The target was a methyltransferase domain-containing protein from Gammaproteobacteria.

Target sequence: MLQRFFPQATIAALDSSEDMIEKAQQRLPHVRFDVGSIQDWMPNEHYDLILANASLQWVPNHQQLYPHLMQQLSPTGALAVQTPDNLGEPAHELLKELATSTQWRSQLSAVERLPRANAEWYFELLSAHSSQVTIWRTCYFHHLKGGIDDVVDWFRGSALRPYLLQLSERDQVQFLTQYKQMLQDAYRVLDDGSVLLPFPRLFINALR

Starting minibinder: QPPSFVLDFDDPVEAFIANALRRFLAYNGAKNKEYNAFFIWSFDDDDDDDDEGVYPARVTIDEDDGDIRIEIERF

The two are predicted to dock like this:
């Protein structure tokens, strides 16, 4: 896995890390709320690498957060961030359209989603704190064997959740039925009944 | 010693870690050195479950006779 990006490297993990992984996993349930408090994070040491995977989209105020993370790096350290970049995809656009429709807006108008800035915004922000900034975007295609029903289920625990929490069980069923109908026009169902769900991600590497 | 743990490397996570390390090493050079890392993590995650977390890690980079060994140890 790492070797296909480092063809002359031998990749190994230390055996003693099983005990350390178990201890770290025990701390993950107790420390997972640090993502919400990462803006106030003041470690006792500087880090050579800060790796944020699919996590900072839940933290507000990136204008302050990203420079703060850069300040925690050692003098030649790196910040690497990966976030979903799918707010322009049909699943999100149609959800916004449905939630703001005349039928639903009175119940759903107070639901807020954190905005996600574009690559240019992050490049300008981080360039003020970095010697180099590299940004790229990769679109992954998730093979959803259950077709459109699996697209709905994919977003039920994420994008749909803030809206569904505002609705009665009966209204949830109606909302999801309408959402599914809209998705059927936007995503091609393959001959075997499956869907390939495009899921673009934004990658940022900032070197101090 | 044979490896005894595997980071959760699906396609986006695997690409993320590999690219971060490649760029860091290009910037700093391959060295016989340990590096402090800090992971801010949400496993697999479009679905908002409770697998999120924050943990420190150590990255050891050893270069020997043109071969580069990279070891990642999570706490």
């Amino acid at each position: 896995m790492l070797q296909r990006f480092f063809p002359q490297a031998t990749i190994a993990a230390l055996d003693s890390s099983e005990d350390m992984i178990e201890k770290a996993q025990q701390r993950l349930p107790h420390v997972r709320f640090d993502v919400g408090s990462i803006q106030d994070w003041m470690p006792n040491e500087h880090y050579d690498l800060i790796l944020a995977n699919a996590s900072l989209q839940w933290v507000p105020n990136h204008q302050q957060l990203y420079p703060h993370l850069m300040q925690q790096l050692s003098p030649t350290g790196a910040l690497a961030v990966q976030t979903p970049d799918n707010l322009g995809e049909p699943a999100h656009e149609l959800l916004k359209e449905l939630a703001t429709s005349t039928q639903w807006r009175s119940q759903l108008s107070a639901v807020e989603r954190l905005p996600r800035a574009n690559a240019e915004w992050y490049f300008e922000l981080l360039s003020a704190h970095s010697s180099q900034v590299t940004i790229w975007r990769t679109c992954y295609f998730h093979h959803l064997k259950g077709g459109i029903d699996d697209v709905v289920d994919w977003f039920r625990g994420s994008a749909l959740r803030p809206y569904l929490l505002q609705l009665s069980e009966r209204d949830q069923v109606q909302f999801l039925t309408q959402y599914k109908q809209m998705l059927q026009d936007a995503y091609r169902v393959l001959d075997d009944g499956s869907v390939l769900l495009p899921f673009p991600r934004l990658f940022i590497n900032a070197l101090r | 010693q044979p490896p005894s743990f595997v980071l959760d490397f699906d396609d986006p996570v695997e690409a993320f870690i590999a690219n971060a390390l490649r760029r860091f090493l290009a910037y700093n050079g391959a060295k016989n050195k340990e590096y402090n890392a800090f992971f801010i993590w949400s496993f697999d995650d479009d679905d908002d479950d409770d697998d999120e977390g924050v943990y420190p890690a150590r990255v050891t980079i050893d270069e020997d006779d043109g071969d580069i060994r990279i070891e990642i140890e999570r706490f």

All structures and binding effects described here, however plausible, were predicted rather than measured.

The first candidate, P12→A + E71→K, neither outperformed nor underperformed the starting design in silico, and was set aside. In the binder's helix, alanine kept proline's contact with target Y140 but lost R201, while K71 gave up the glutamate's contact with target A12. New contacts elsewhere may have compensated as the binder shifted.

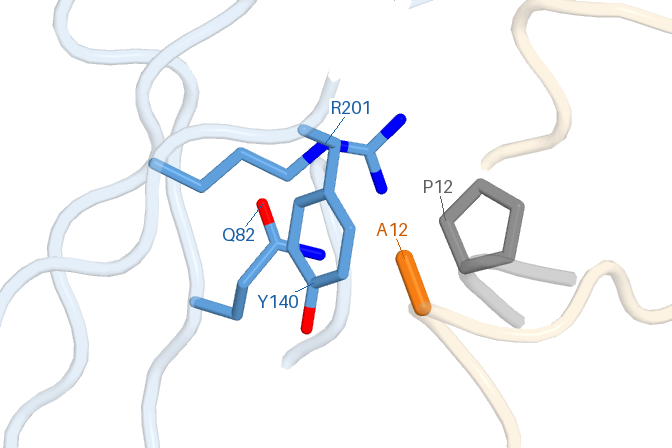
P12→A beside target Q82, Y140 and R201, with the old side chain gray, the new one orange and target residues blue. The close-ups each come from a single predicted structure, whose polar contacts are dashed; the description keeps to bonds found in a majority of the models.

R23→L + F38→Y was expected to be a weaker binder. Helix residue R23 had rested against target W136 and N205. F38, on the binder's first strand, had touched target W41 and Y47 while its backbone paired with L49 and L51. The candidate could not be placed reliably, leaving the cause open.

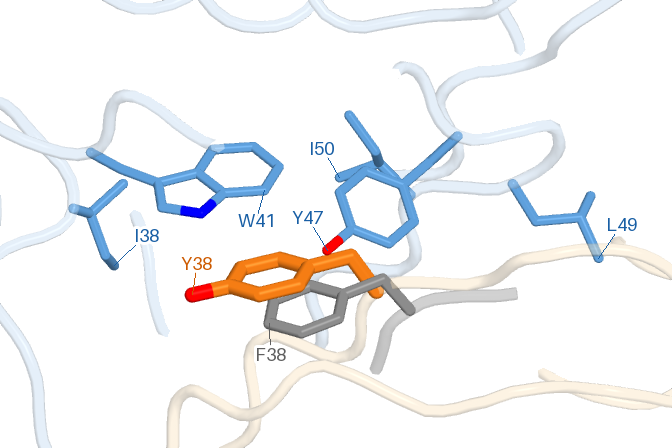
F38→Y among target W41, Y47 and L49.

Y35→K + E73→V was inferior to the starting design by the score. Y35 had lain against target D48, and E73, on the third strand, against target M20. Lysine near an acid and valine near methionine seemed chemically reasonable, but no trustworthy placement emerged.

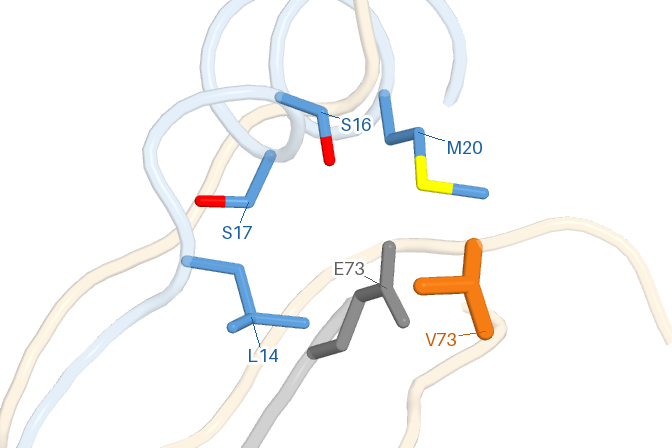
E73→V, overlaid on the earlier pose, near target L14, S17 and M20.

With N36→R + E52→V, the modelled interaction got stronger, and this candidate became the current lead. R36 preserved the backbone hydrogen bonds to target D48 and L49, and its long, positive side chain traded contact with Y47 for a salt bridge to E45. In the binder's acidic loop, E52 had only grazed target R32, whereas valine settled against S55. Either substitution could have helped.

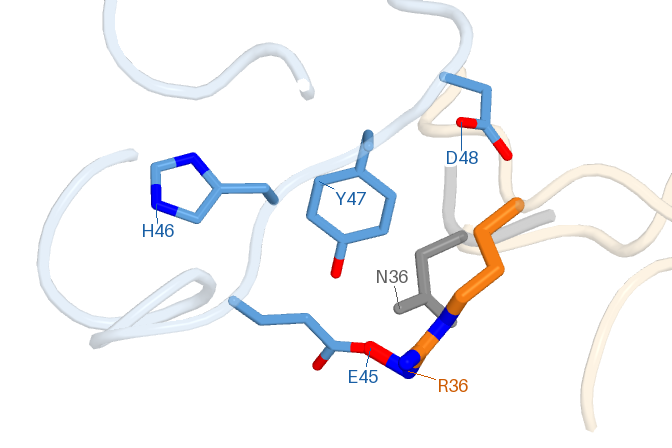
N36→R near target E45, Y47 and D48.

R22→S + F43→L left the modelled interaction about as strong as before, and the current lead stayed. Helix residue R22 had touched target F6, and loop residue F43 had touched target M20. Neither smaller replacement held a steady contact, suggesting that these interactions contributed little at this stage.

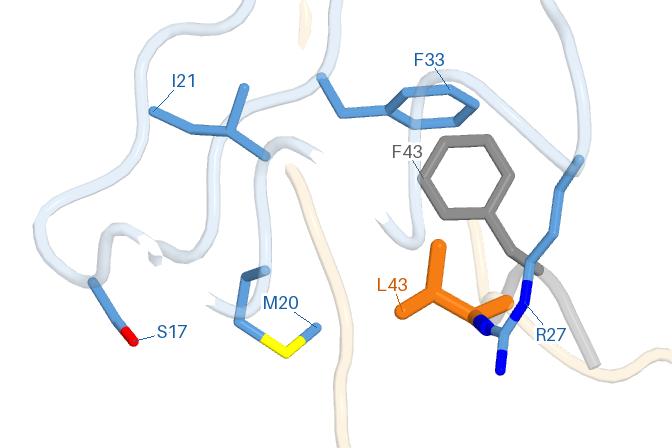
F43→L near target M20, I21 and R27.

A30→S + Y35→N underperformed the current lead in silico. Loop position 30 had no lasting target contact with either residue, and N35 still met target D48. Tyrosine's broad ring may have supplied packing that a small amide could not, although the serine and a shift in pose were also possible causes.

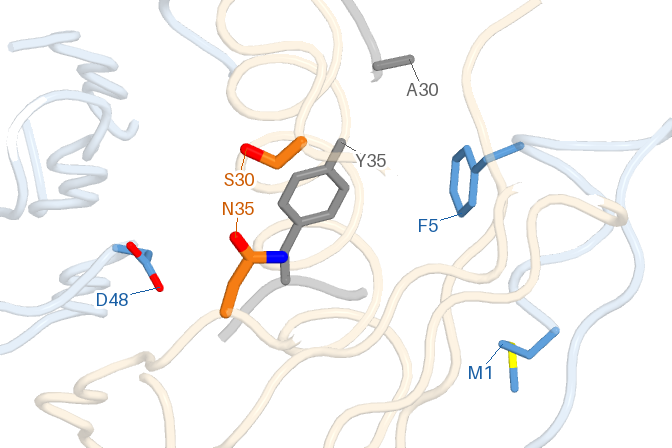
Y35→N and A30→S, with target M1, F5 and D48.

L7→M + I72→V was level with the current lead by the score and was not kept. Position 7 made no steady target contact in either form. I72 had leaned on target M20, whereas in the shifted complex V72 formed backbone hydrogen bonds with target D34 and G36. Gains and losses apparently balanced.

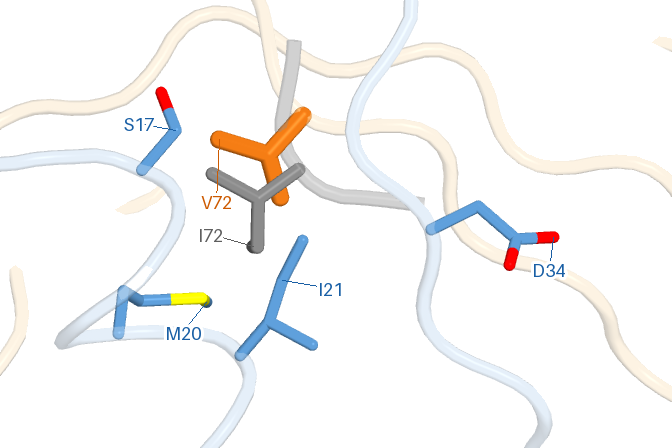
I72→V, with the old binder overlaid on the new pose, near target M20, I21 and D34.

For L25→I + Y35→K, the modelled interaction got weaker. Helix position 25 lacked a stable target contact before and after, and K35 lay against target D48 without a salt bridge. Every replacement of Y35 had now accompanied a decline, hinting that its ring mattered, though none was tested alone.

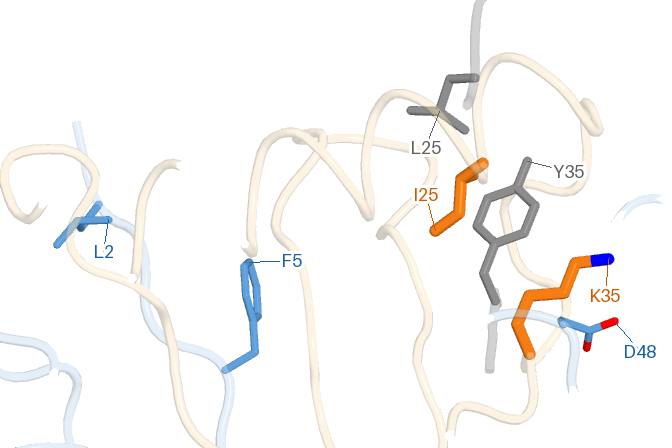
Y35→K and L25→I, with target L2, F5 and D48.

L21→M + I40→D + F43→M was expected to be a far weaker binder. L21 had touched target F6 and L49, and F43 had touched target M20. I40 had nestled against target A52 and L56 while its backbone paired with L51 and N53. Burying a charge in that nonpolar spot was the likeliest problem, but without a credible model of the complex this remained an inference.

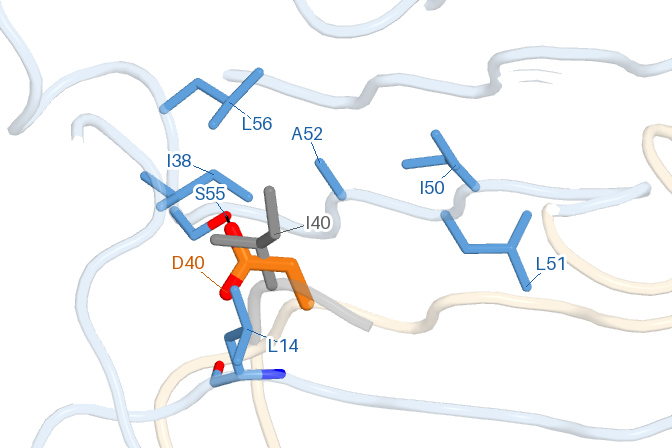
I40→D among target I38, L51, A52 and L56.

D48→E + D49→E + I68→V outperformed the current lead in silico and replaced it. In the binder's loop, position 48 exchanged a salt bridge to target R161 for glancing contact with W58 and G157, while position 49 stayed against target W58. On the third strand, V68 lost isoleucine's contact with target F6 and backbone pairing with T10, merely brushing I11 and A12. The pose shifted, and these contacts did not explain the gain.

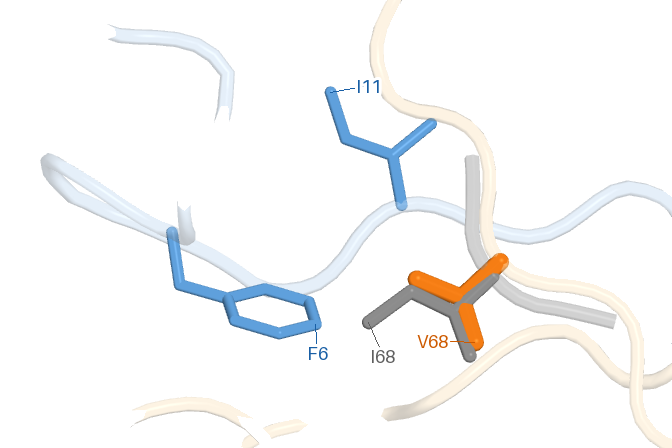
I68→V, with the old binder overlaid on the new pose, near target F6 and I11.

F38→L + D46→N was superior by the score and became the current lead. L38 retained the backbone pairing with target L49 and L51 and the contact with Y47, exchanging W41 and M42 for L2. A flexible aliphatic side chain may have fitted better than a ring. Loop residue N46 stayed against target W154, shedding a charge and adding a backbone hydrogen bond to S158, so either substitution could have been responsible.

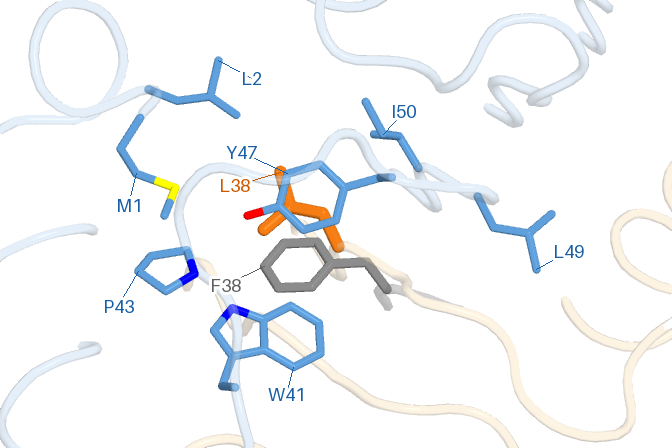
F38→L among target L2, W41, Y47 and L49.

W41→E + R74→W underperformed in silico. The binder's W41 had covered target M20, L51 and N53, whereas glutamate reached only I21, and neighbouring binder residue S42 lost its backbone bonds to target N53. W74 traded a salt bridge with target E18 for nonpolar contacts with M20, A24 and L28, which apparently did not make up for the losses.

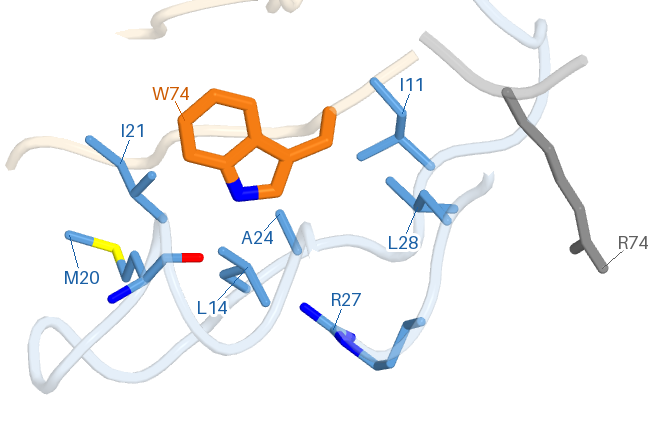
R74→W, with the old binder overlaid on the new pose, near target M20, A24 and L28.

P12→K + E49→T was expected to be a stronger binder and took over as the current lead. Like proline and alanine before it, K12 touched target Y140, suggesting a tolerant position. T49 replaced glutamate's packing against target W58 with a backbone hydrogen bond to it. That bond, or reduced charge crowding in the acidic loop, may have helped, but neither substitution was isolated.

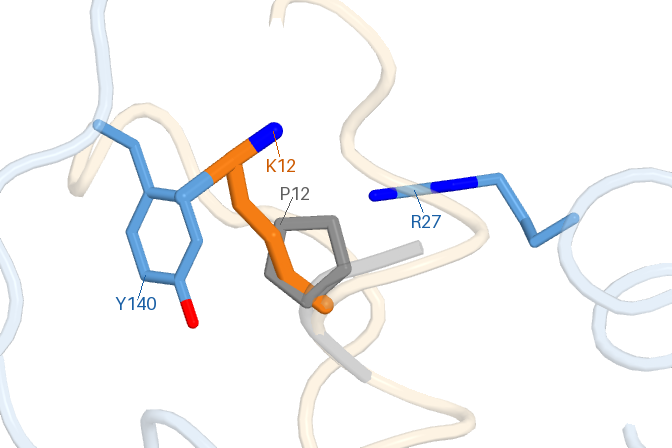
P12→K near target R27 and Y140.

With F9→D + W41→Y, the modelled interaction got much weaker. Helix residue F9 had rested against target R201, and aspartate made no steady contact despite its complementary charge. Y41 kept target N53 but exchanged L51 for I21, and the binder adopted a different pose. Both replacements of W41 had lost L51, suggesting that the large indole suited this site.

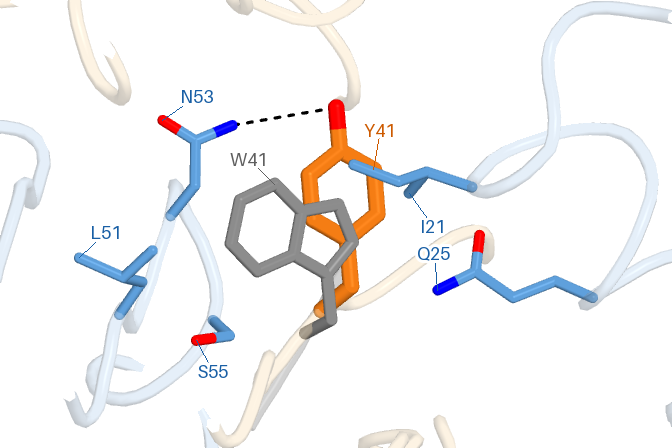
W41→Y near target I21, L51 and N53.

F9→H + A57→E was far inferior to the current lead by the score. Histidine, like aspartate, failed to hold target R201. On the second strand, A57 had skimmed target W41, whereas E57 formed a salt bridge with target R27 as the binder shifted. The large drops with both polar replacements pointed to F9's nonpolar ring, without proving its role.

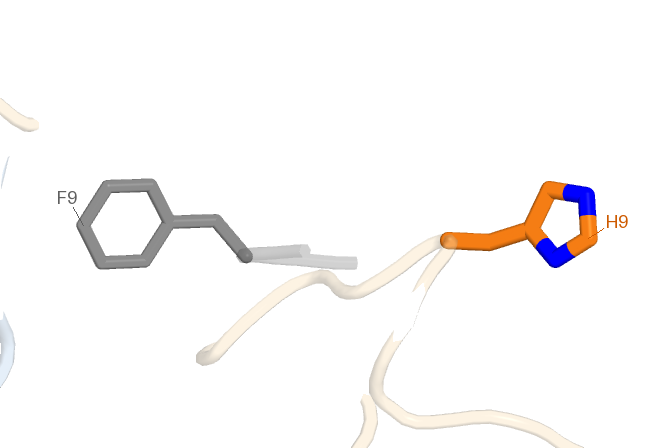
F9→H, with the old binder overlaid on the new pose and no target residue near enough to draw.

F24→W + R69→I underperformed by a wide margin in silico. In the helix, W24 kept contact with target D48, L49 and A78 and added a hydrogen bond to the backbone of T76, but nearby binder residue Y27 lost its hold on target T76 and R208, perhaps through crowding. On the third strand, I69 escaped arginine's repulsion from target R32 but forfeited a salt bridge with D34, only grazing A12 and L14.

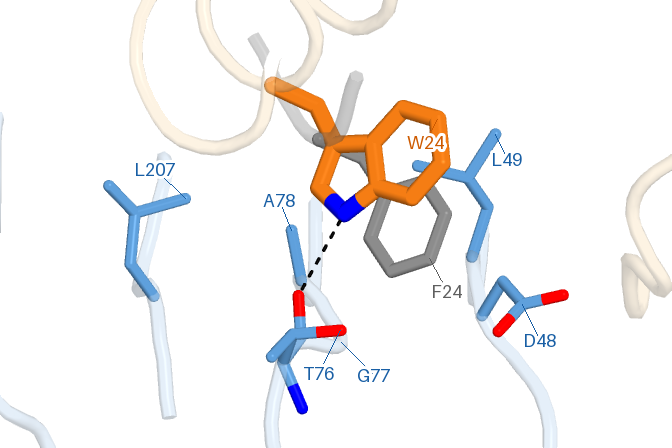
F24→W among target D48, L49, T76 and A78.

The best design overall came from the P12→K + E49→T candidate and was expected to be a far stronger binder than the start. Relative to the starting sequence, it carried P12→K + N36→R + F38→L + D46→N + D48→E + D49→T + E52→V + I68→V.

Final minibinder: QPPSFVLDFDDKVEAFIANALRRFLAYNGAKNKEYRALFIWSFDDNDETDDVGVYPARVTIDEDDGDVRIEIERF

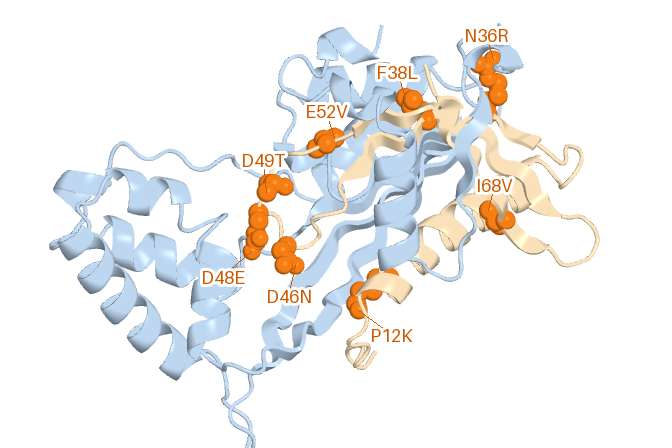
The whole final complex, with the target pale blue, the binder pale orange and side chains that differ from the start as orange spheres.

The predictions favored a binder whose strand, at positions 36 to 42, paired with the backbone of target D48 to N53. On that strand they favored aromatic Y35 and W41, arginine at 36 and aliphatic L38 and I40. In the helix, they favored phenylalanine at 9 against target R201 and at 24 against target L49 and A78, while position 12 accepted varied side chains. Binder F16, surrounded by target residues including A52, V81 and F203, and binder Y27, hydrogen-bonded to target S131 and R208, also carried the modelled interface but were never varied.

The predictions also favored a less acidic loop, with neutral residues at 46, 49 and 52, and a third strand paired with target R32 to G36, where binder R69 and R74 met target D34 and E18. Because substitutions always came in groups, each preference remained tentative. Candidates fared worst in silico when they put a charge at binder position 40, made position 9 polar, or enlarged F24 while removing R69.